# Side-chain swaps in a minibinder against an SDR family oxidoreductase

The target was an oxidoreductase of the short-chain dehydrogenase/reductase (SDR) family from the Terrabacteria group, possibly one domain of a larger protein. Its site combined glycine-rich loops, a hydrophobic helical surface and several arginines.

Target sequence: MNLVVLGATGRTGRLVVEQALATGHTVTALVRTPEKLTFRDSSLRVLAGKATDAADVARALEGADAVLSTLGGAGSVIVDSTRAIVEAAHMTGLRRVVVLSSFFVERERLGAVTRLLTGVAMGAVIKDKTAGEQLLRQSDLDWTIIYASVLKDGPASGSVEVLSVGATRRISDRVSRADVAGWMVRAATNIQFNHRSVGITERTRTQEEVSLEVVERG

Starting 63-residue minibinder: SAASFLSRFSEEDLEDLLMLMRIMIAAPAYFAAVRESGDGEDYFDDEDDEDDPADRAMSDVLH

The predicted pose of the binder on its target:
Amino acid sequence: MNLVVLGATGRTGRLVVEQALATGHTVTALVRTPEKLTFRDSSLRVLAGKATDAADVARALEGADAVLSTLGGAGSVIVDSTRAIVEAAHMTGLRRVVVLSSFFVERERLGAVTRLLTGVAMGAVIKDKTAGEQLLRQSDLDWTIIYASVLKDGPASGSVEVLSVGATRRISDRVSRADVAGWMVRAATNIQFNHRSVGITERTRTQEEVSLEVVERG
Amino acid sequence: SAASFLSRFSEEDLEDLLMLMRIMIAAPAYFAAVRESGDGEDYFDDEDDEDDPADRAMSDVLH
């Protein structure tokens, strides 16, 4: 498949590019600073442009099957890039969009203390992500929103879990960037995730964890 | 139940508190630095990287 990657110079975005290529996809990376992406591959095209500019995004989406965004930022970067994606998708006829977000955007799935303190510490970014995700949910695109736990470096564990609706999301939950990248590439070709938001983390199983979480929230 | 009461003091709860304290300490400097840049390059990057230690800690959480 032909995949477009936004945020390809970032730590997670680089791994998305690498894993997409390793699994036989072609990749177009739209980056503001092409010289930061030193990886070379005959199936990789690097385009200079801004992910917040609909015309730049549309150039990257020409002939693409999906767009994968690992963008983050301050201010209004997320809502602006999401608007650019929606506009560019309509201009090119692309439908498949996979967006990486954070556990802490879905406020109702957090314990009360975590919700309060993350709201104080990062409320503006949560608001920006929420606004962008609302644009995407209101679009006619085949979107998936991935709510990943706190990211860590290191190799893929292969133990990514999709959290149940009732599971409390903890700030101590972790998932490797390599696992997230692999999950995003697989999700791009899986229609089961169309119009879905999905919480993911690396899981160490305990036999009674789910029951206790439902009853105690603790 | 007694198990329910004791779970309120688990090691996981302590880890959550410590991490929340770290982000509360890092956030003012992180967002001040973003505001001071003023040049329109205020992006996060988990998708872009290596600005400084406070940026890294926050970007692991915020991505």

All structures and effects on binding were computed, and none was measured. Each design was built on and compared with the best one so far, called the baseline. Swaps always refer to the binder.

## Design 1: F31Y, D42E, D46E and L62S

Against the target, this variant was predicted to perform worse than the baseline, and it could not be placed reliably. Binder Phe31 (helix 2) and Leu62 (helix 3) had both rested on target Met122 and Val125, whereas the two loop aspartates made only marginal contact. Adding hydroxyls beside that hydrophobic patch may have been costly.

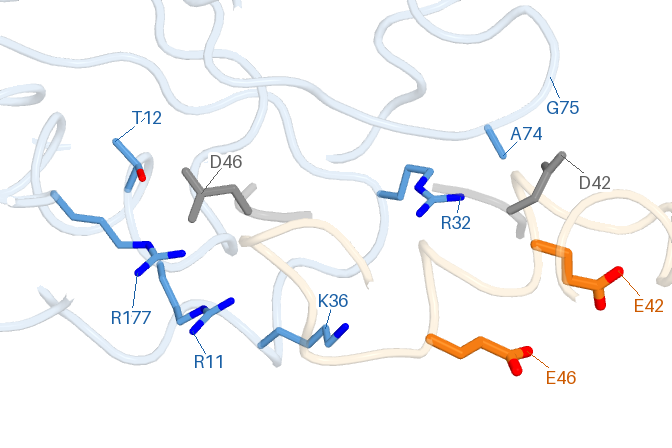
D46E and D42E overlaid on the earlier pose near target Arg11, Arg32 and Ala74, with old side chains gray, new ones orange and target residues blue. The close-ups each come from a single predicted structure, whose polar contacts are dashed; the text follows the consensus of the predictions, so the two can differ.

## Design 2: L20I, M58L, D60N and L62Q

Benchmarked against the baseline, this variant ranked lower for predicted binding, with an uncertain pose. D60N removed the helix 3 charge that had paired with target Arg11 and Arg177, and L62Q made a hydrophobic contact polar. Either could have mattered, as could reshaping binder Leu20, which had packed around target Leu117 and Ile171. Binder Met58 had lacked a consistent partner.

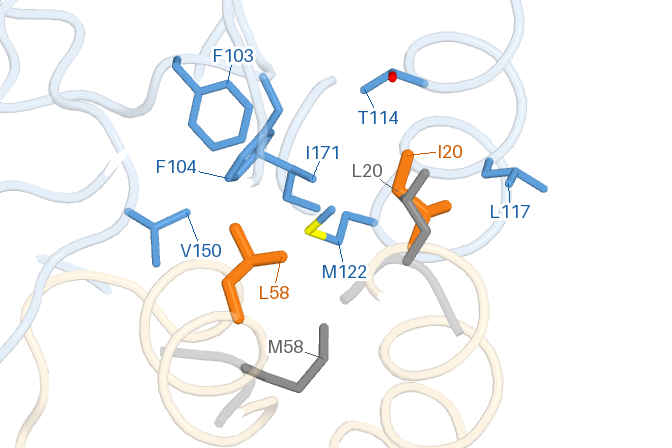
L20I and M58L with target Phe104, Leu117, Met122 and Ile171.

## Design 3: F44Y and S59T

Introducing F44Y and S59T led to a predicted loss of binding and left the pose unresolved. In the binder's long loop, Phe44 had lain against target Gly72, Gly73 and Val125, while Ser59 in helix 3 had hydrogen-bonded to target Arg11. The added hydroxyl or methyl group may have fitted poorly.

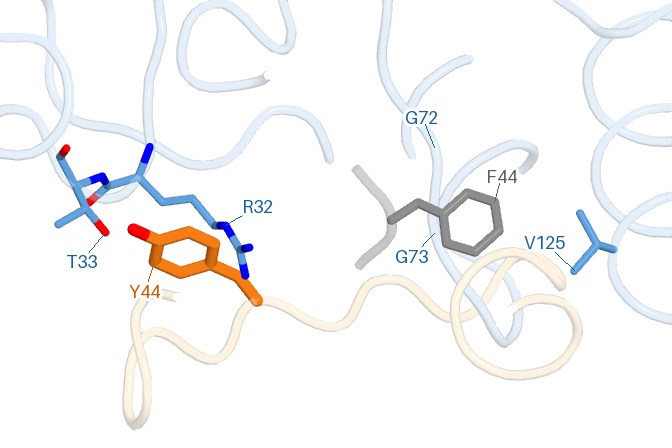
F44Y overlaid on the earlier pose beside target Gly72, Gly73 and Val125.

## Design 4: S4W, L20M, D46N and L62K

These swaps were a loss for modelled binding, and no dependable pose emerged. Binder positions 4 and 46 had contributed little contact, but both leucines had occupied hydrophobic sites. A charged lysine facing target Met122 and Val125 was a plausible liability, although it was not tested alone.

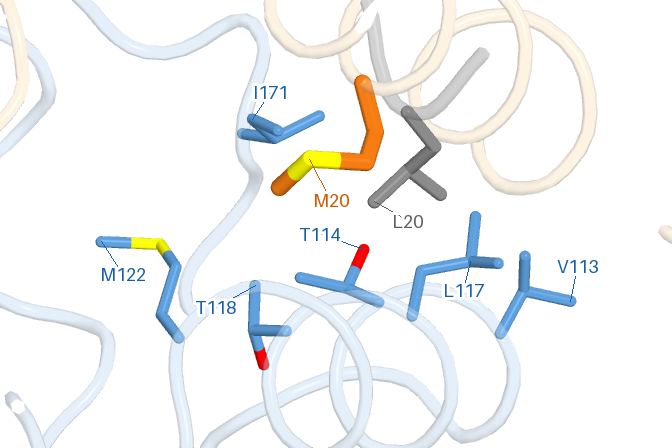
L20M with target Val113, Thr114, Leu117 and Ile171.

## Design 5: A27K, D42N, D46N and D48E

Predicted binding after these swaps was reduced, and the binder's placement was uncertain. Binder Ala27 in helix 2 had sat against target Ala121, where a long, charged lysine may have lacked room. The loop swaps also removed negative charge near a basic surface, though those aspartates had made little or no contact.

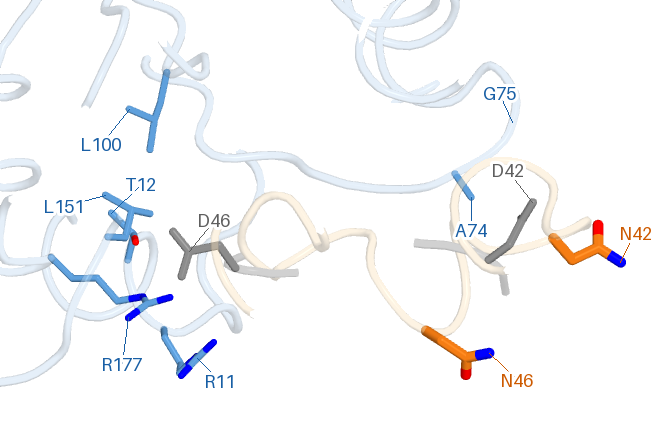
D42N and D46N with target Arg11, Ala74 and Arg177.

## Design 6: I23L and D60E

Against the target, this variant was expected to fare worse than the baseline, and it gave no trustworthy pose. Binder Ile23 had only grazed the hydrophobic surface. Binder Asp60 had formed salt bridges with target Arg11 and Arg177 and a backbone hydrogen bond with Leu151. Glutamate kept the charge, so its extra length may have been unsuitable, though I23L could also have contributed.

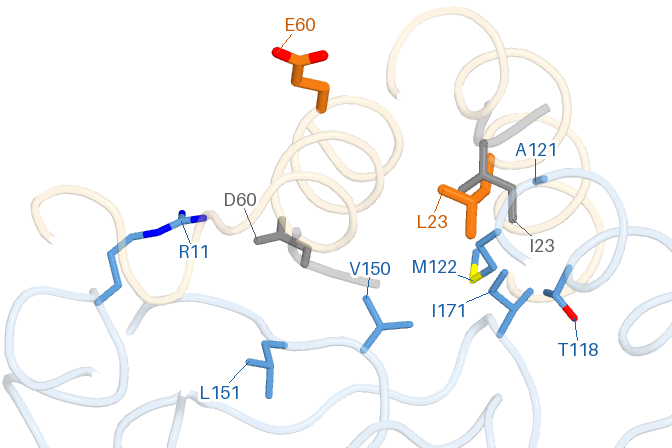
D60E and I23L overlaid on the earlier pose with target Arg11, Met122, Leu151 and Ile171.

## Design 7: L62Y and H63Y

Compared with the baseline, this variant ranked lower for computed binding and was not positioned with confidence. The binder's terminal His63 had hydrogen-bonded to the target backbone at Ser101, Ala148 and Ser149, next to the hydrophobic contact made by Leu62. Two tyrosines may have been too bulky for this enclosed region.

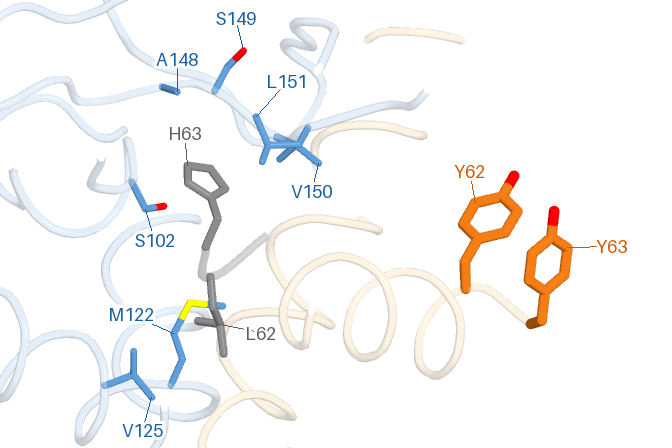
H63Y and L62Y overlaid on the earlier pose with target Ser102, Met122, Val125 and Leu151.

## Design 8: G40P and S59D

Taking on G40P and S59D brought a predicted improvement in binding, and this design became the baseline. At binder position 59, a hydrogen bond to target Arg11 gave way to salt bridges with Arg11 and Arg177, a natural pairing for a carboxylate. In the loop, Gly40 had only brushed target Arg32, whereas Pro40 packed on target Ala74 and may have stiffened the chain. The two effects were not separated.

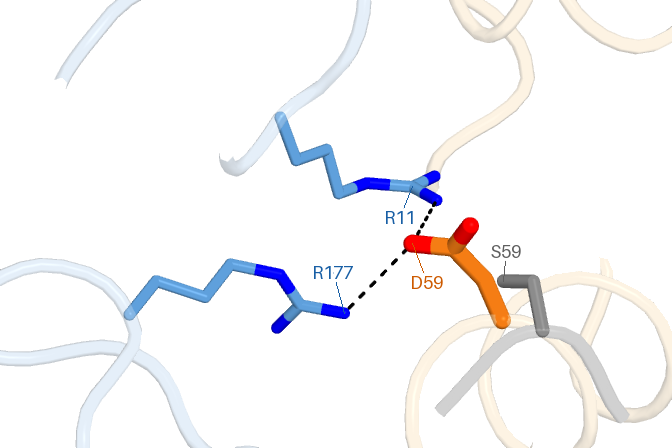
S59D with target Arg11 and Arg177.

## Design 9: D45Q, E50F, D55L and H63G

This set was a gain for modelled binding and was carried forward. Binder Gln45 replaced a loosely engaged aspartate and hydrogen-bonded to the backbones of target Gly10 and Gly72. Binder Phe50 packed on target Arg11, which Glu50 had scarcely reached. Leu55 gave up the aspartate's salt bridge to Arg11, and Gly63 lost the histidine's packing and its bond to target Ser101. The new loop contacts may have outweighed those losses.

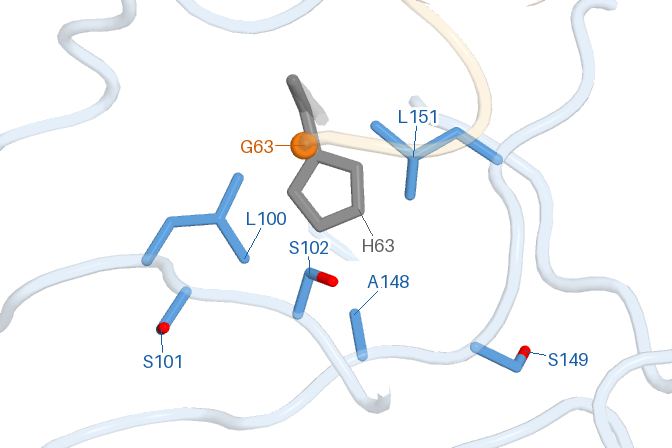
H63G with target Leu100, Ser101, Ser102 and Leu151.

## Design 10: E15A and F44P

Predicted binding after E15A and F44P was essentially unchanged, so the baseline stood. Binder position 15 in helix 2 only skimmed target Ser172 as either residue. Phe44 had by then lost its steady contacts, and proline made none. Nearby, binder Glu41 gained a salt bridge with target Arg32 while backbone bonds to target Thr9 and Gly10 disappeared, perhaps an even trade.

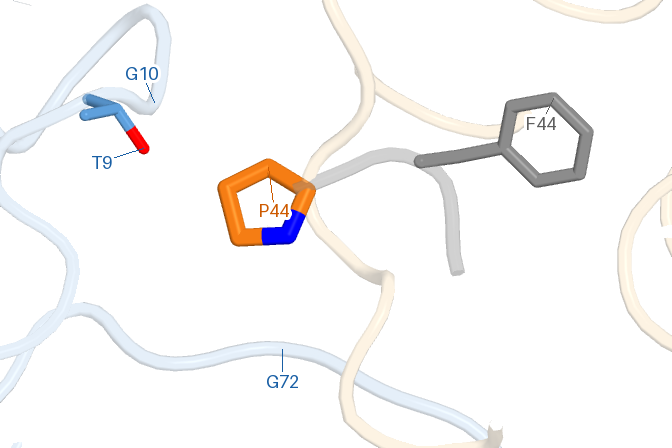
F44P with target Thr9, Gly10 and Gly72.

## Design 11: D42G, F44P and E47P

Against the target, this variant was predicted to outperform the baseline, which it replaced. Binder Asp42 and Glu47 surrendered salt bridges with target Arg32 and Arg14, respectively, and none of the new loop residues made firm contact in this model. However, binder Glu41 took over Arg32 and packed on target Val77, and Pro40 gained a backbone bond to target Ala74. The glycine and prolines may have helped by reshaping the loop.

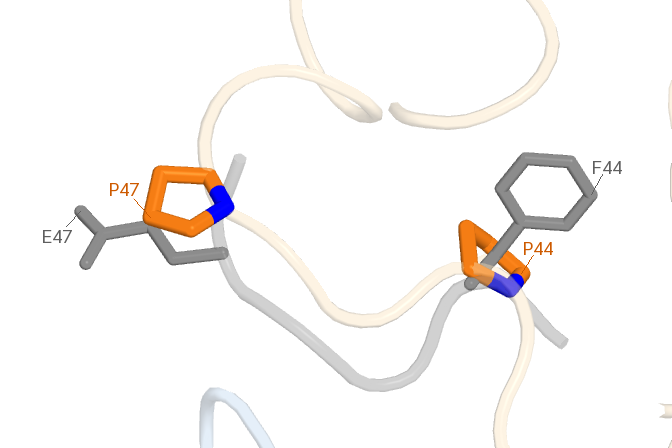
E47P and F44P with the old binder overlaid on the new pose and no target residue near enough to draw.

## Design 12: M19I, E41S and Q45E

Benchmarked against the baseline, this variant ranked far lower for predicted binding. Binder Met19 in helix 2 had packed on target Val150 and Ile171, but the shorter, branched isoleucine met only Ser172. Ser41 kept a hydrogen bond to target Arg32 but lost the glutamate's salt bridge and its packing on Val77. Glu45 paired with Arg32 instead, giving up hydrogen bonds to target Thr9 and Lys36. The new salt bridge apparently could not offset these losses.

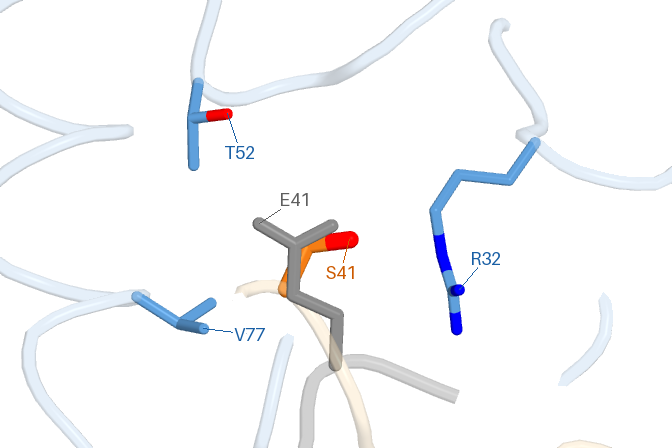
E41S with target Arg32, Thr52 and Val77.

## Design 13: A2R, S4E, S7A and D49N

Adopting these swaps improved computed binding, and they entered the baseline. None of the positions, three in helix 1 and one in the loop, touched the target steadily before or after, so direct contacts did not explain the result. Elsewhere, binder Pro40 reached target Val77, and Glu41 traded its Arg32 salt bridge for contacts with target Lys50 and Ala51.

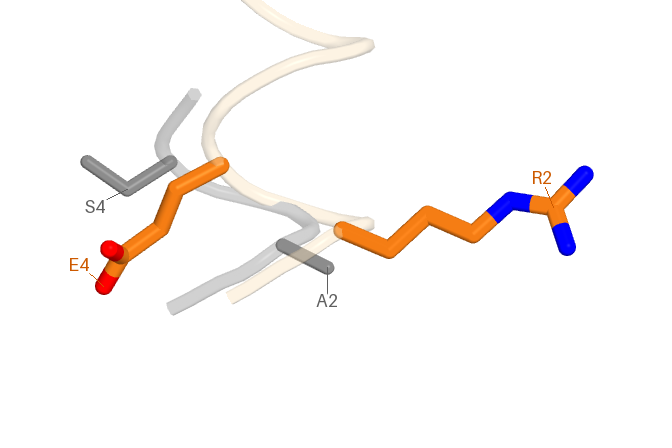
A2R and S4E, with no target residue near enough to draw.

## Design 14: E12D, R35E and D48S

This combination was roughly neutral for predicted binding and was not retained. In helix 2, binder Asp12 still packed on target Arg170 but lacked the salt bridge and backbone hydrogen bond of Glu12, suggesting that those bonds were dispensable here. Binder position 35 had no steady partner, and position 48 lost only a faint contact with target Lys36.

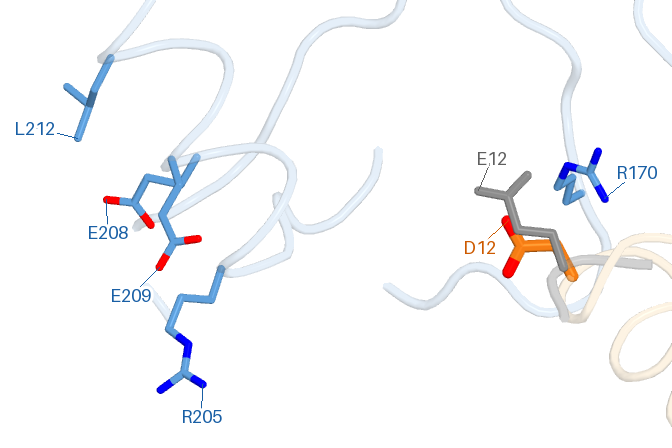
E12D with target Arg170, Arg205 and Glu208.

## Design 15: E12W, M24V, D46Y and D59Y

Modelled binding after these swaps was sharply reduced. Binder Trp12 lay on target Val113 instead of Arg170. Tyr46 lost the aspartate's salt bridge with target Lys36, and Tyr59 packed on target Arg11 without the ionic links to Arg11 and Arg177. Val24 retained target Leu117 but lost the methionine's contacts with Val120 and Ala121. Lost charge pairing and thinner packing probably combined.

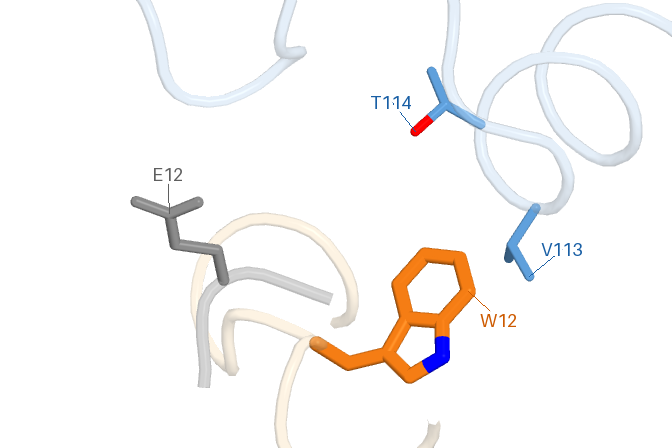
E12W beside target Val113 and Thr114, with the old binder overlaid on the new pose.

## Design 16: D16Q, L20S, P40F and P47H

Against the target, this variant was predicted to perform far worse than the baseline. In helix 2, Gln16 still hydrogen-bonded to target Ser172 but could not replace the aspartate's salt bridge with Arg170. The small, polar Ser20 kept target Leu117 but lost Thr114 and Ile171. In the loop, Phe40 held target Ala74 without Val77, and His47 left target Arg11 and Arg14, where the baseline's Pro47 had settled. Any of these losses could have contributed.

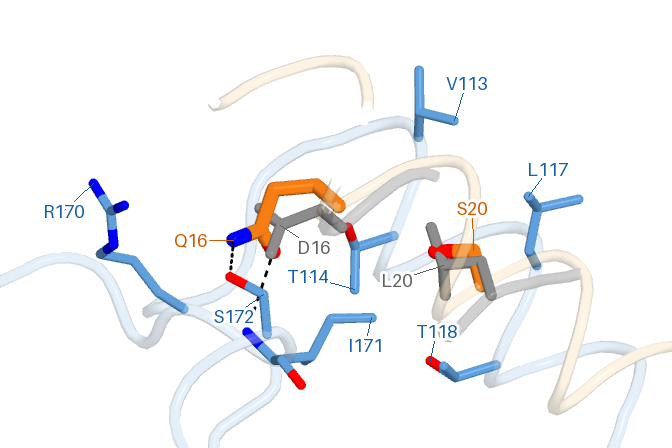
D16Q and L20S with target Thr114, Leu117, Arg170, Ile171 and Ser172.

## Design 17: R8G, P40A, Q45D and D48S

Relative to the baseline, this variant ranked lower for computed binding. Binder Ala40 retained target Ala74 but not Val77. Asp45 hydrogen-bonded to target Thr9 but lost the glutamine's packing on Gly7 and backbone bond to Gly10. Binder positions 8 and 48 had little or no contact, so looser anchoring of the loop was a plausible cause.

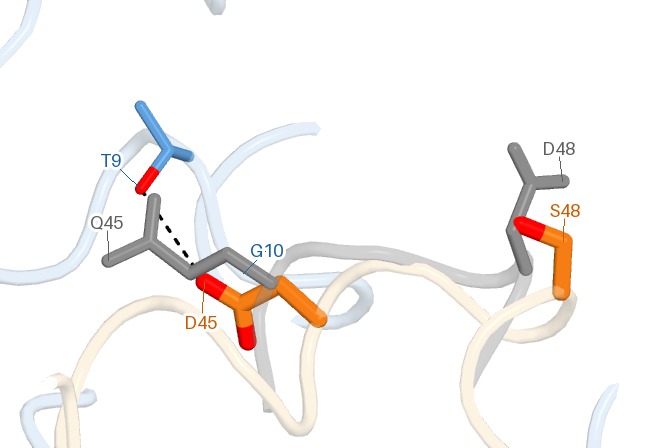
Q45D and D48S near target Thr9 and Gly10, with the old binder overlaid on the new pose.

## Design 18: D13E, E15A, P44A and D48S

Making these swaps produced no clear change in predicted binding, and the baseline was kept. All four binder positions were peripheral, and Ala44 skirted target Gly10 and Gly72 much as proline had. Some packing by binder Pro40 and Glu41 was lost without evident cost.

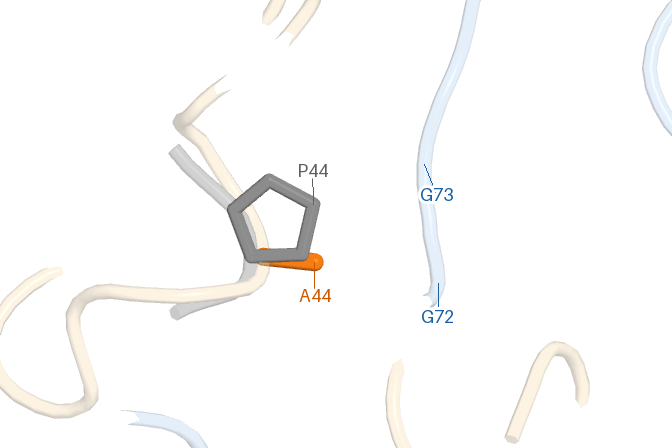
P44A with target Gly72 and Gly73.

## Final design and what the predictions favored

Design 13 was the best overall, with a confidently modelled interface and far better predicted binding than the start. It accumulated the swaps of designs 8, 9, 11 and 13.

Final sequence: SRAEFLARFSEEDLEDLLMLMRIMIAAPAYFAAVRESGDPEGYPQDPDNFDDPALRAMDDVLG

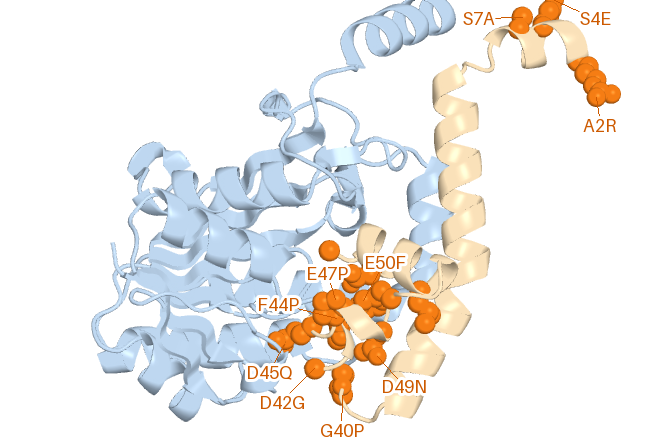
The final complex, with the target pale blue, the binder pale orange and side chains that differ from the start shown as orange spheres.

Because swaps always came in groups, preferences at single positions remained inferences. Along helix 2, the predictions favored hydrophobic residues at binder Met19, Leu20, Ile23, Met24 and Phe31, with a small Ala27, covering target Leu117, Ala121, Met122, Val125 and Ile171. Binder Asp16 supplied an acid for target Arg170 and hydrogen bonds to Ser172.

In helix 3, they favored short acids at binder positions 59 and 60, facing target Arg11, Arg174 and Arg177, followed by hydrophobic Val61 and Leu62 against target Phe104 and Met122. In the loop, they favored Pro40 on target Ala74 and Val77, Glu41 near target Arg32 and Thr52, Gln45 along target Gly7 to Gly10, Asp46 at target Lys36 and Pro47 against target Arg11 and Arg14.

Binder positions 13, 15, 35, 44 and 48 appeared tolerant in the later designs. The predictions argued against polar or bulky replacements for Leu62, smaller side chains on the hydrophobic face of helix 2, and removal of the acids at positions 16, 59 and 60.